The target is the UPF0102 protein DCW38_05820, from Bacteria candidate phyla.

Target sequence: MSTKTIGDKGENDASLFLKKRGFFVLERNFRAGRGGEIDIVCRKEETIVFVEVKLRKSFTKGNPRESVTSFKIKRMIFAAKCYLNIHREFSDMNYRFDFIGISYDKDTPKIDYIENIIESSEF

Starting minibinder sequence: QREIDFDGGSREDLLKYYIELFGLLFEDFIKELAKAGPEDREEIIQEYHEDFIEIAQSFIEVLQQ

Backbone model:
């Protein structure tokens, strides 16, 4: 099974996880040229949520939040600003950044969901 | 997936952006190596390898505009 196919399964499971929790998925794999990217853009009520999805080899140790590096945060912020500039209909909405870490026990996903991984002051 | 046009500022602003990205990537890479045991180092190098190449290519593309 290719790395691409495994990554697609992880994003599909993350998308399903979000939908079950009342989020509406707006876009997947949004790219701001080569400057940044967002794995999933979704909304719930008046909040736009930009989601990073990370496929993990193991769910046993480590703080999953440590998987979101300053490099990835800067790329996410770049891409989110681009997305909001294009979708000006969302200008009055709140927005935040969330993280989903996924690992598999055989075919069963184990999900770590972390809300608000980027402080608003970092904008 | 849709690629959306970005009004990302001047060429100079993009160059500064990529310079800062490279610094952040390098710092994260060194921190991960310092935490890693010997058996994990090659894997960490491979994980960061793609990101280093992508940033370098992006930076060069901006320079060539």
């Amino acid at each position: 099974m290719s790395t691409k196919t495994i990554g697609d399964k992880g994003e599909n499971d993350a998308s399903l996880f979000l939908k079950k929790r009342g989020f509406f998925v707006l876009e997947r794999n949004f790219r701001a040229g080569r400057g940044g990217e967002i794995d999933i853009v979704c909304r719930k009520e008046e909040t736009i949520v930009f989601v990073e999805v990370k496929l993990r080899k193991s769910f046993t140790k480590g703080n999953p939040r440590e998987s979101v590096t300053s490099f990835k945060i800067k790329r996410m912020i770049f891409a989110a600003k681009c997305y909001l500039n294009i979708h000006r209909e969302f200008s009055d909405m709140n927005y935040r950044f969330d993280f989903i870490g996924i690992s598999y026990d055989k075919d069963t996903p184990k999900i770590d969901y972390i809300e608000n991984i980027i402080e608003s002051s970092e904008f | 997936q849709r690629e959306i046009d970005f009004d990302g500022g001047s060429r100079e602003d993009l160059l500064k952006y990529y310079i800062e990205l490279f610094g952040l990537l390098f710092e994260d890479f060194i921190k991960e190596l310092a935490k890693a045991g010997p058996e994990d180092r090659e894997e960490i190098i491979q994980e960061y390898h793609e990101d280093f190449i992508e940033i370098a290519q992006s930076f060069i593309e901006v320079l060539q505009q």

Nothing here has been measured: all structures and all effects on binding are computed predictions.

The first candidate carries R2->H and K35->N. The binder's R2, in the N-terminal loop, has no lasting contact with the target, and K35 in helix 1 only grazes target E66. The pair is predicted to be tolerated, and the starting design remains the running best. H2 brushes target R31 and N35 finds no partner, so one marginal contact replaces another.

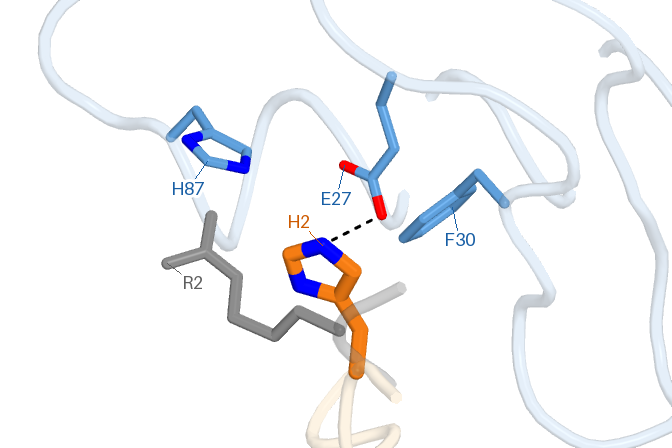
R2->H near target E27, F30 and H87, with the old binder overlaid on the new pose; the old side chain is gray, the new one orange and target residues blue. Each close-up shows one of several predicted models, with close polar atoms joined by dashes; the description keeps to bonds found in a majority of the models.

Y17->R and L21->F both alter helix 1. Y17 hydrogen-bonds to the backbone of target G35 and lies against G35, K74 and F78, while L21 sits among target F71, K74 and R75. Computed binding goes down sharply, and the candidate is dropped. The binder can no longer be placed reliably. Arginine may be repelled by K74, and phenylalanine may overfill the leucine's space, but their effects cannot be separated.

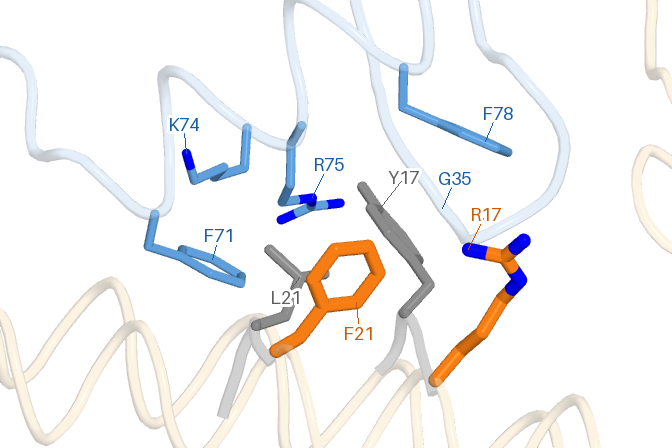
Y17->R and L21->F with target G35, F71, K74, R75 and F78.

Two acids are replaced in D28->N and D51->L. In helix 1, D28 hydrogen-bonds to target T69 and the backbone of F71; in helix 2, D51 rests against F71. The predicted effect is strongly negative, so both aspartates stay. No dependable bound structure emerges. One possible cause is the loss of negative charge facing a site rich in lysine and arginine.

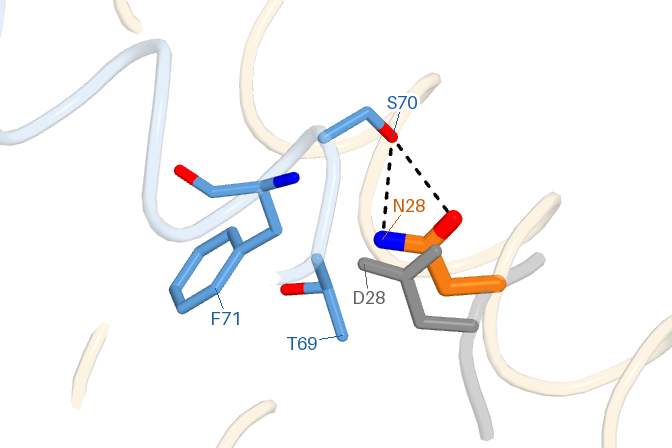
D28->N beside target T69, S70 and F71.

The next candidate combines E20->R and L24->F in helix 1. E20 forms a salt bridge with target K74, and L24 touches target S70, F71 and K74. Predicted binding is far weaker, and neither mutation is kept. The binder's placement becomes uncertain. Arginine would turn an attraction to K74 into repulsion, and the larger ring could crowd the same patch; either might account for the loss.

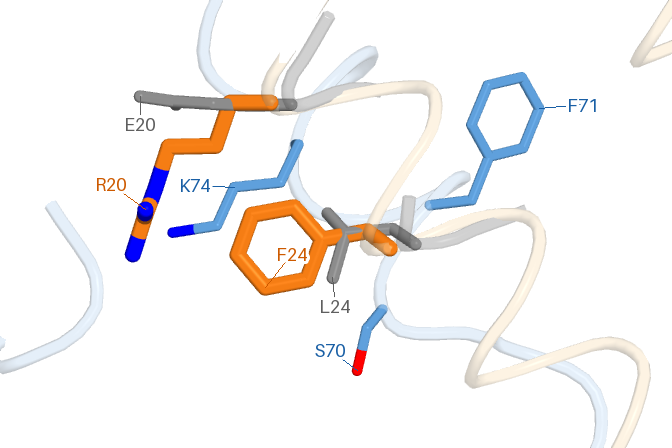
E20->R and L24->F with target S70, F71 and K74.

L25->Y and E54->I change one residue in each helix. L25 contacts target F71, and E54 is salt-bridged to target R75. The combination is predicted to be severely damaging, leaving the starting design in place. With no trustworthy complex to inspect, the reasons are tentative: tyrosine may be too bulky beside F71, and isoleucine cannot pair with a charge.

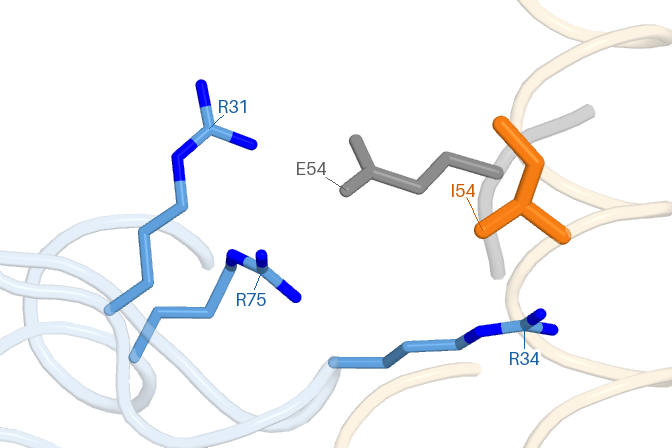
E54->I near target R31, R34 and R75.

D7->P and G9->F fall in the binder's N-terminal loop, where neither original residue keeps a contact with the target. Computed binding goes up, and this candidate becomes the running best. P7 rests on target N85 and hydrogen-bonds to it through the binder backbone, while F9 lies against target F78, K81 and C82. The binder shifts: its F6 reaches target A32, its D28 loses the bond to target F71, and its E43 loses a salt bridge to target K57. The new ring probably buries more nonpolar surface and proline may stiffen the loop, though neither mutation can be credited alone.

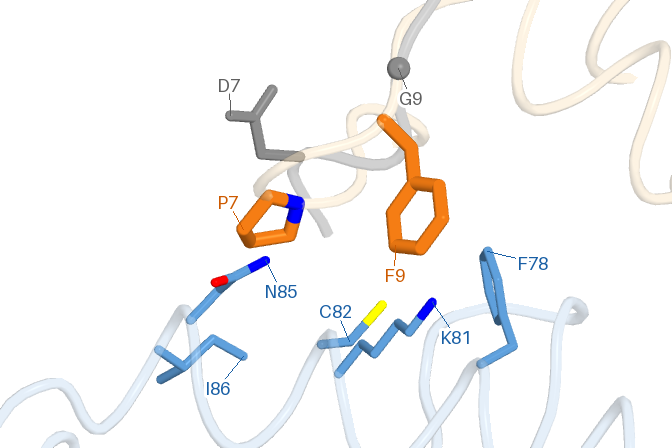
D7->P and G9->F with target F78, K81, C82, N85 and I86.

On this background come L24->V and E43->G. L24 lies against target S70, F71 and K74, whereas E43 in helix 2 now has no partner. Predicted binding is about the same, and the running best stands. V24 reaches the same target residues and G43 reaches none, suggesting that a smaller aliphatic side chain suffices at position 24.

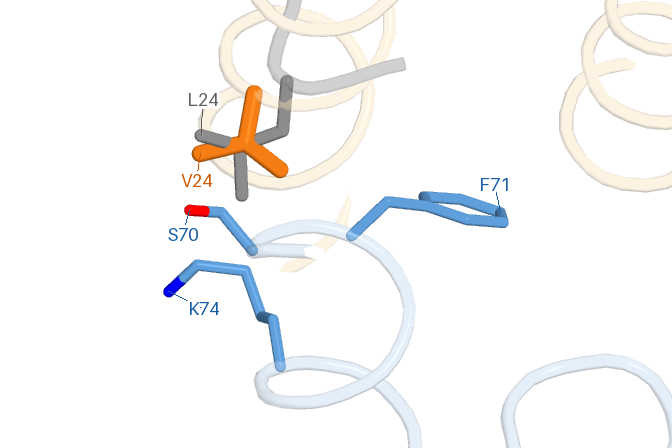
L24->V against target S70, F71 and K74.

L25->V shortens the neighbouring leucine, which touches target F71, and Q57->M replaces a helix 2 glutamine that hydrogen-bonds to target R34. The predicted effect is negative, and the pair is set aside. V25 still meets F71, but binder I55 no longer does, and M57 lets go of R34. Looser packing around F71, the missing hydrogen bond, or both could be responsible.

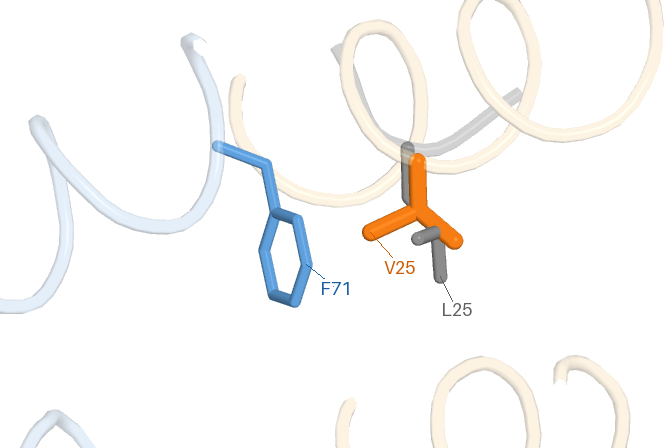
L25->V next to target F71.

R2->H returns, this time with L14->V. R2 is free of the target, while L14 in helix 1 leans on target F78. Computed binding holds level, so the running best is retained. H2 makes no lasting contact and V14 only skims F78. Binder P7 gains contacts with target C82 and I86, which may help offset that loss.

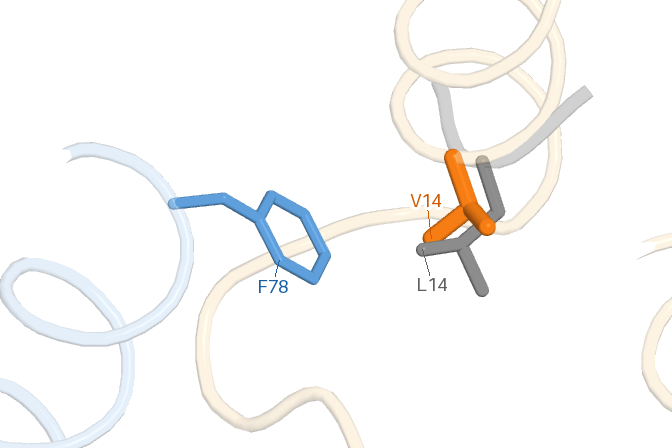
L14->V beside target F78.

D28->E is made alone, lengthening a helix 1 side chain that now touches target T69 without hydrogen-bonding to it. The mutation is predicted to be advantageous and joins the running best. E28 both contacts T69 and forms a hydrogen bond with it. The extra methylene probably gives the carboxylate the reach it needs in the shifted complex, while preserving its charge.

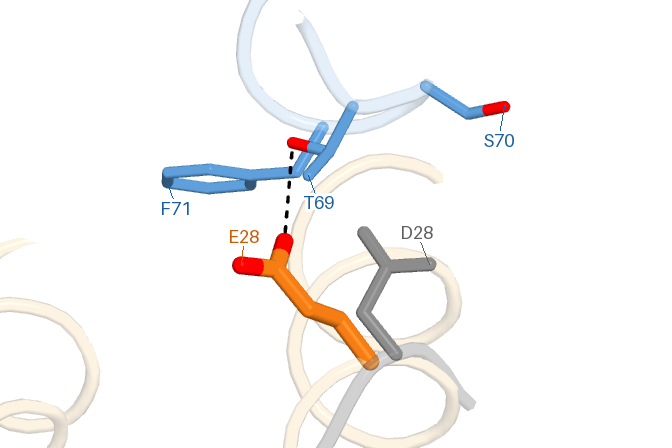
D28->E with target T69, S70 and F71.

Q1->S alters the binder's first residue, which has no settled contact with the target. The predicted effect is neutral, and the mutation is not adopted. Serine is equally unengaged, as might be expected at a loose chain end.

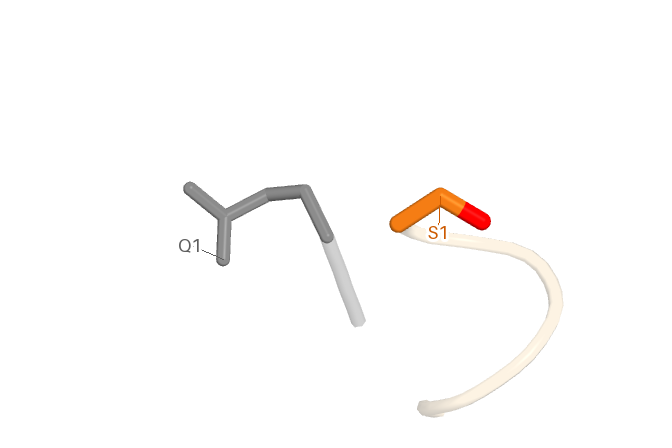
Q1->S, with the old binder overlaid on the new pose and no target residue near enough to draw.

Another candidate pairs P7->A in the loop with I19->K in helix 1. P7 sits against target N85 and bonds to it through the backbone; I19 is outside the interface. Predicted binding is weaker, and both are discarded. A7 keeps the backbone bond but packs against target C82 instead of N85, and K19 finds no partner. Losing proline's rigidity could explain the decline, although the added positive charge may also contribute.

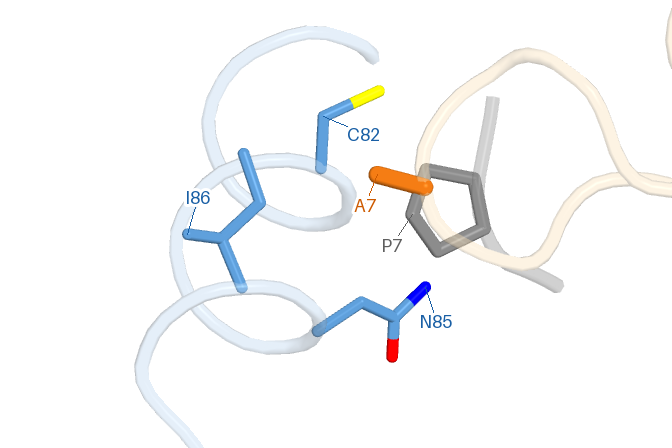
P7->A near target C82, N85 and I86.

Y18->F removes the hydroxyl from a helix 1 tyrosine that lies on target G35 and hydrogen-bonds to its backbone. This is predicted to be tolerated, without displacing the running best. F18 loses the bond but still covers G35, and binder P7 picks up target I86. The hydroxyl seems dispensable, perhaps because its bond only repays the cost of taking it out of water.

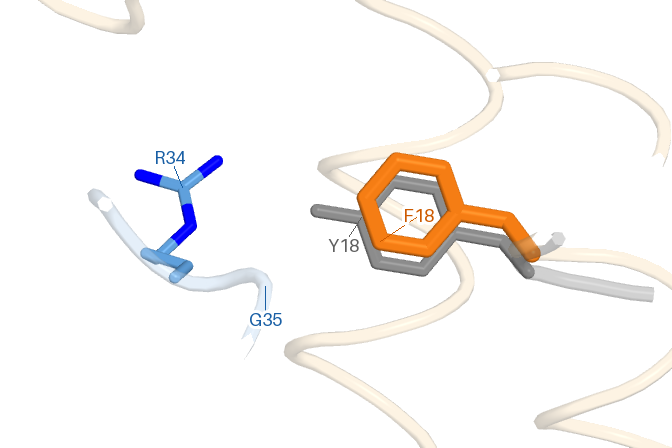
Y18->F beside target R34 and G35.

G23->V adds a side chain at a helix 1 position that does not engage the target. Computed binding is essentially unchanged, and glycine stays. V23 also remains clear of the target, which probably explains the indifference.

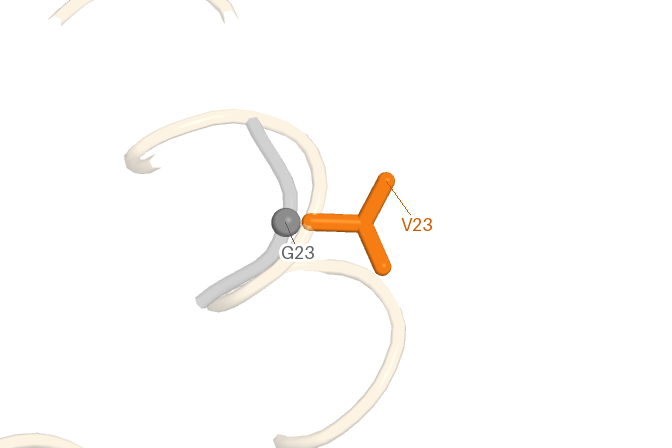
G23->V, with no target residue close enough to show.

P7->E and E54->K each change a charge. Loop residue P7 contacts target N85, while E54 in helix 2 now forms a salt bridge with target R31 and lies against R34. Together they are predicted to be highly damaging and are rejected. E7 retains the backbone bond to N85 and touches target C82, but K54 ends up close to the positive charge of target R75. Repulsion there is a plausible cause, possibly compounded by a more flexible loop.

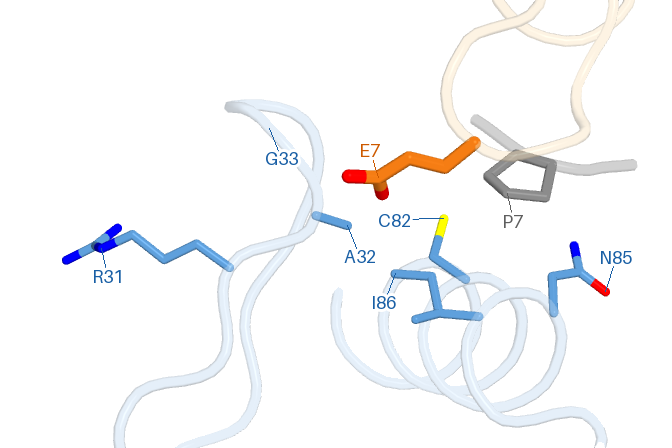
P7->E with target R31, A32, G33, C82, N85 and I86.

F6->S removes a loop ring that contacts target A32, G33, F78 and C82. Predicted binding is neither stronger nor weaker, and F6 remains in the running best. S6 touches only F78, while binder P7 gains target C82 and I86. The loop may compensate, but the contacts do not fully explain why losing so much packing costs so little.

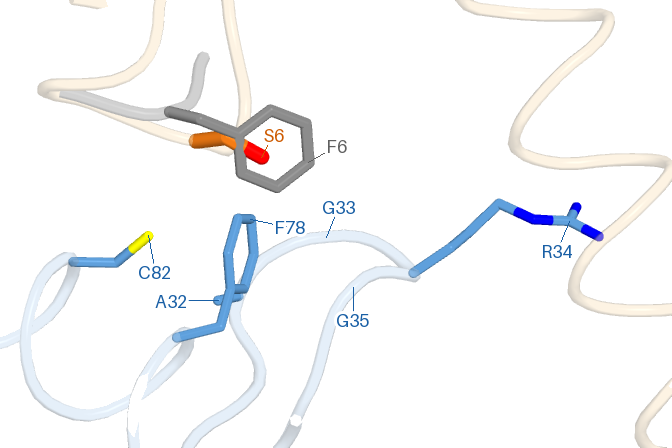
F6->S among target A32, G33, R34, G35, F78 and C82.

F6->Y and Y18->F add a hydroxyl to one ring and take it from another. F6 lies against target A32, G33, F78 and C82, and Y18 bonds to the backbone of target G35. The predicted effect is positive, and both mutations pass into the running best. Y6 keeps A32, G33 and F78 and hydrogen-bonds to the backbone of target R34, while F18 stays on G35. Binder D5 also forms a backbone-to-backbone hydrogen bond with target G33, and binder P7 reaches C82. Since Y18->F alone is neutral, the gain most likely comes from Y6 fastening the binder's loop to the target's.

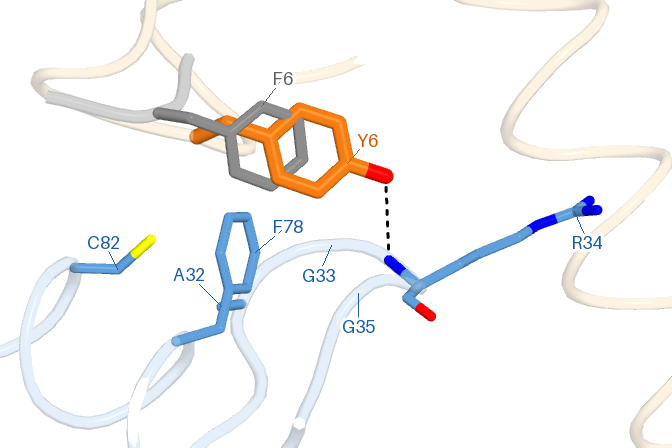
F6->Y among target A32, G33, R34, G35, F78 and C82.

Q1->S is now combined with E50->A in helix 2. Neither original residue holds on to the target. The mutations are predicted to be tolerated but are not carried forward. S1 and A50 make no lasting contacts either, so this acid, at least, appears expendable.

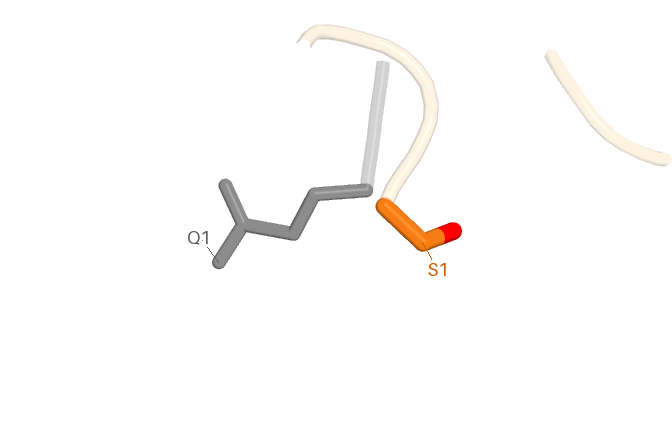
Q1->S, with no target residue within drawing range.

G8->L in the loop and D51->A in helix 2 replace residues at the margins: G8 grazes target N85, and D51 grazes target F71. Computed binding goes down steeply, and the running best is unchanged. L8 settles against N85, and A51 loses touch with the target. Other loop contacts rearrange, with binder Q1, I4 and Y6 gaining target N29, I86 and G35 respectively, while binder D5 loses G33 and P7 loses C82. Glycine may permit a loop shape that leucine disfavors. Alternatively, the charge of D51 may matter more than its light contact implies, since both candidates lacking it fare very poorly.

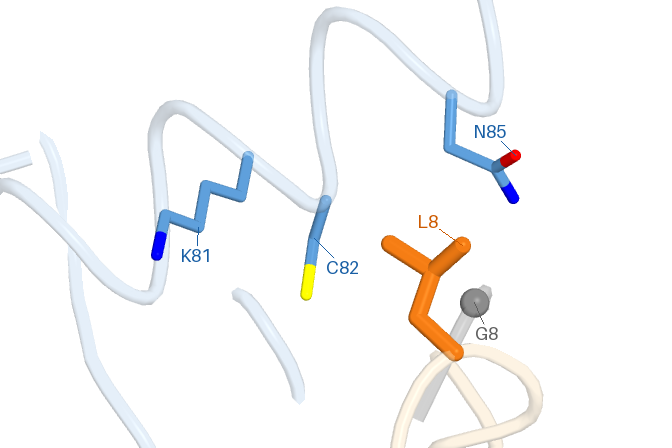
G8->L near target K81, C82 and N85.

The best design overall carries F6->Y, D7->P, G9->F, Y18->F and D28->E. Its predicted binding is far stronger than that of the starting design, and its interface is modelled with confidence.

Final sequence: QREIDYPGFSREDLLKYFIELFGLLFEEFIKELAKAGPEDREEIIQEYHEDFIEIAQSFIEVLQQ

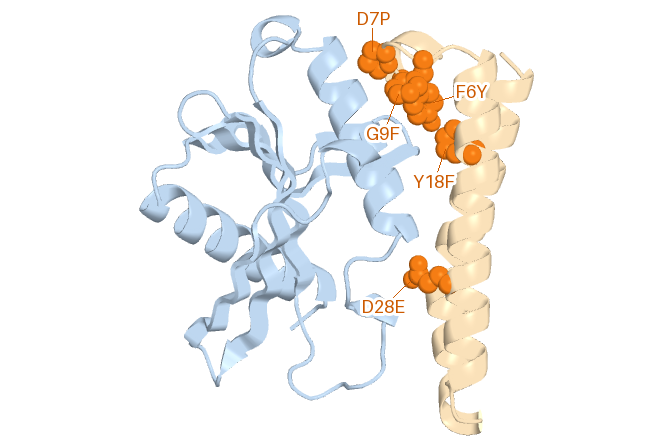
The whole final complex, with the target pale blue, the binder pale orange and side chains that differ from the start as orange spheres.

For this target, the predictions favor a binder that covers F71 and F78 with nonpolar side chains. Binder L21, L24, L25 and I55 gather around target F71, and binder Y6, F9, L14 and Y17 around target F78. Valine is tolerated at binder positions 14 and 24, and either phenylalanine or tyrosine serves at 18, over target G35. The preferred loop has tyrosine at 6 to bond with the target backbone, followed by proline, glycine and phenylalanine, which extend the interface to target K81, C82, N85 and I86.

Around this core, the predictions favor acids on the binder: E20 facing target K74, E54 and E61 by target R34, and glutamate rather than aspartate at 28 to reach target T69. They argue against positive charge at binder positions 17, 20 and 54, aromatic bulk at 21, 24 and 25, and the loss of P7, G8, L25, D51 or E54. These cautions all come from paired mutations, so each marks a likely risk whose individual share is unknown.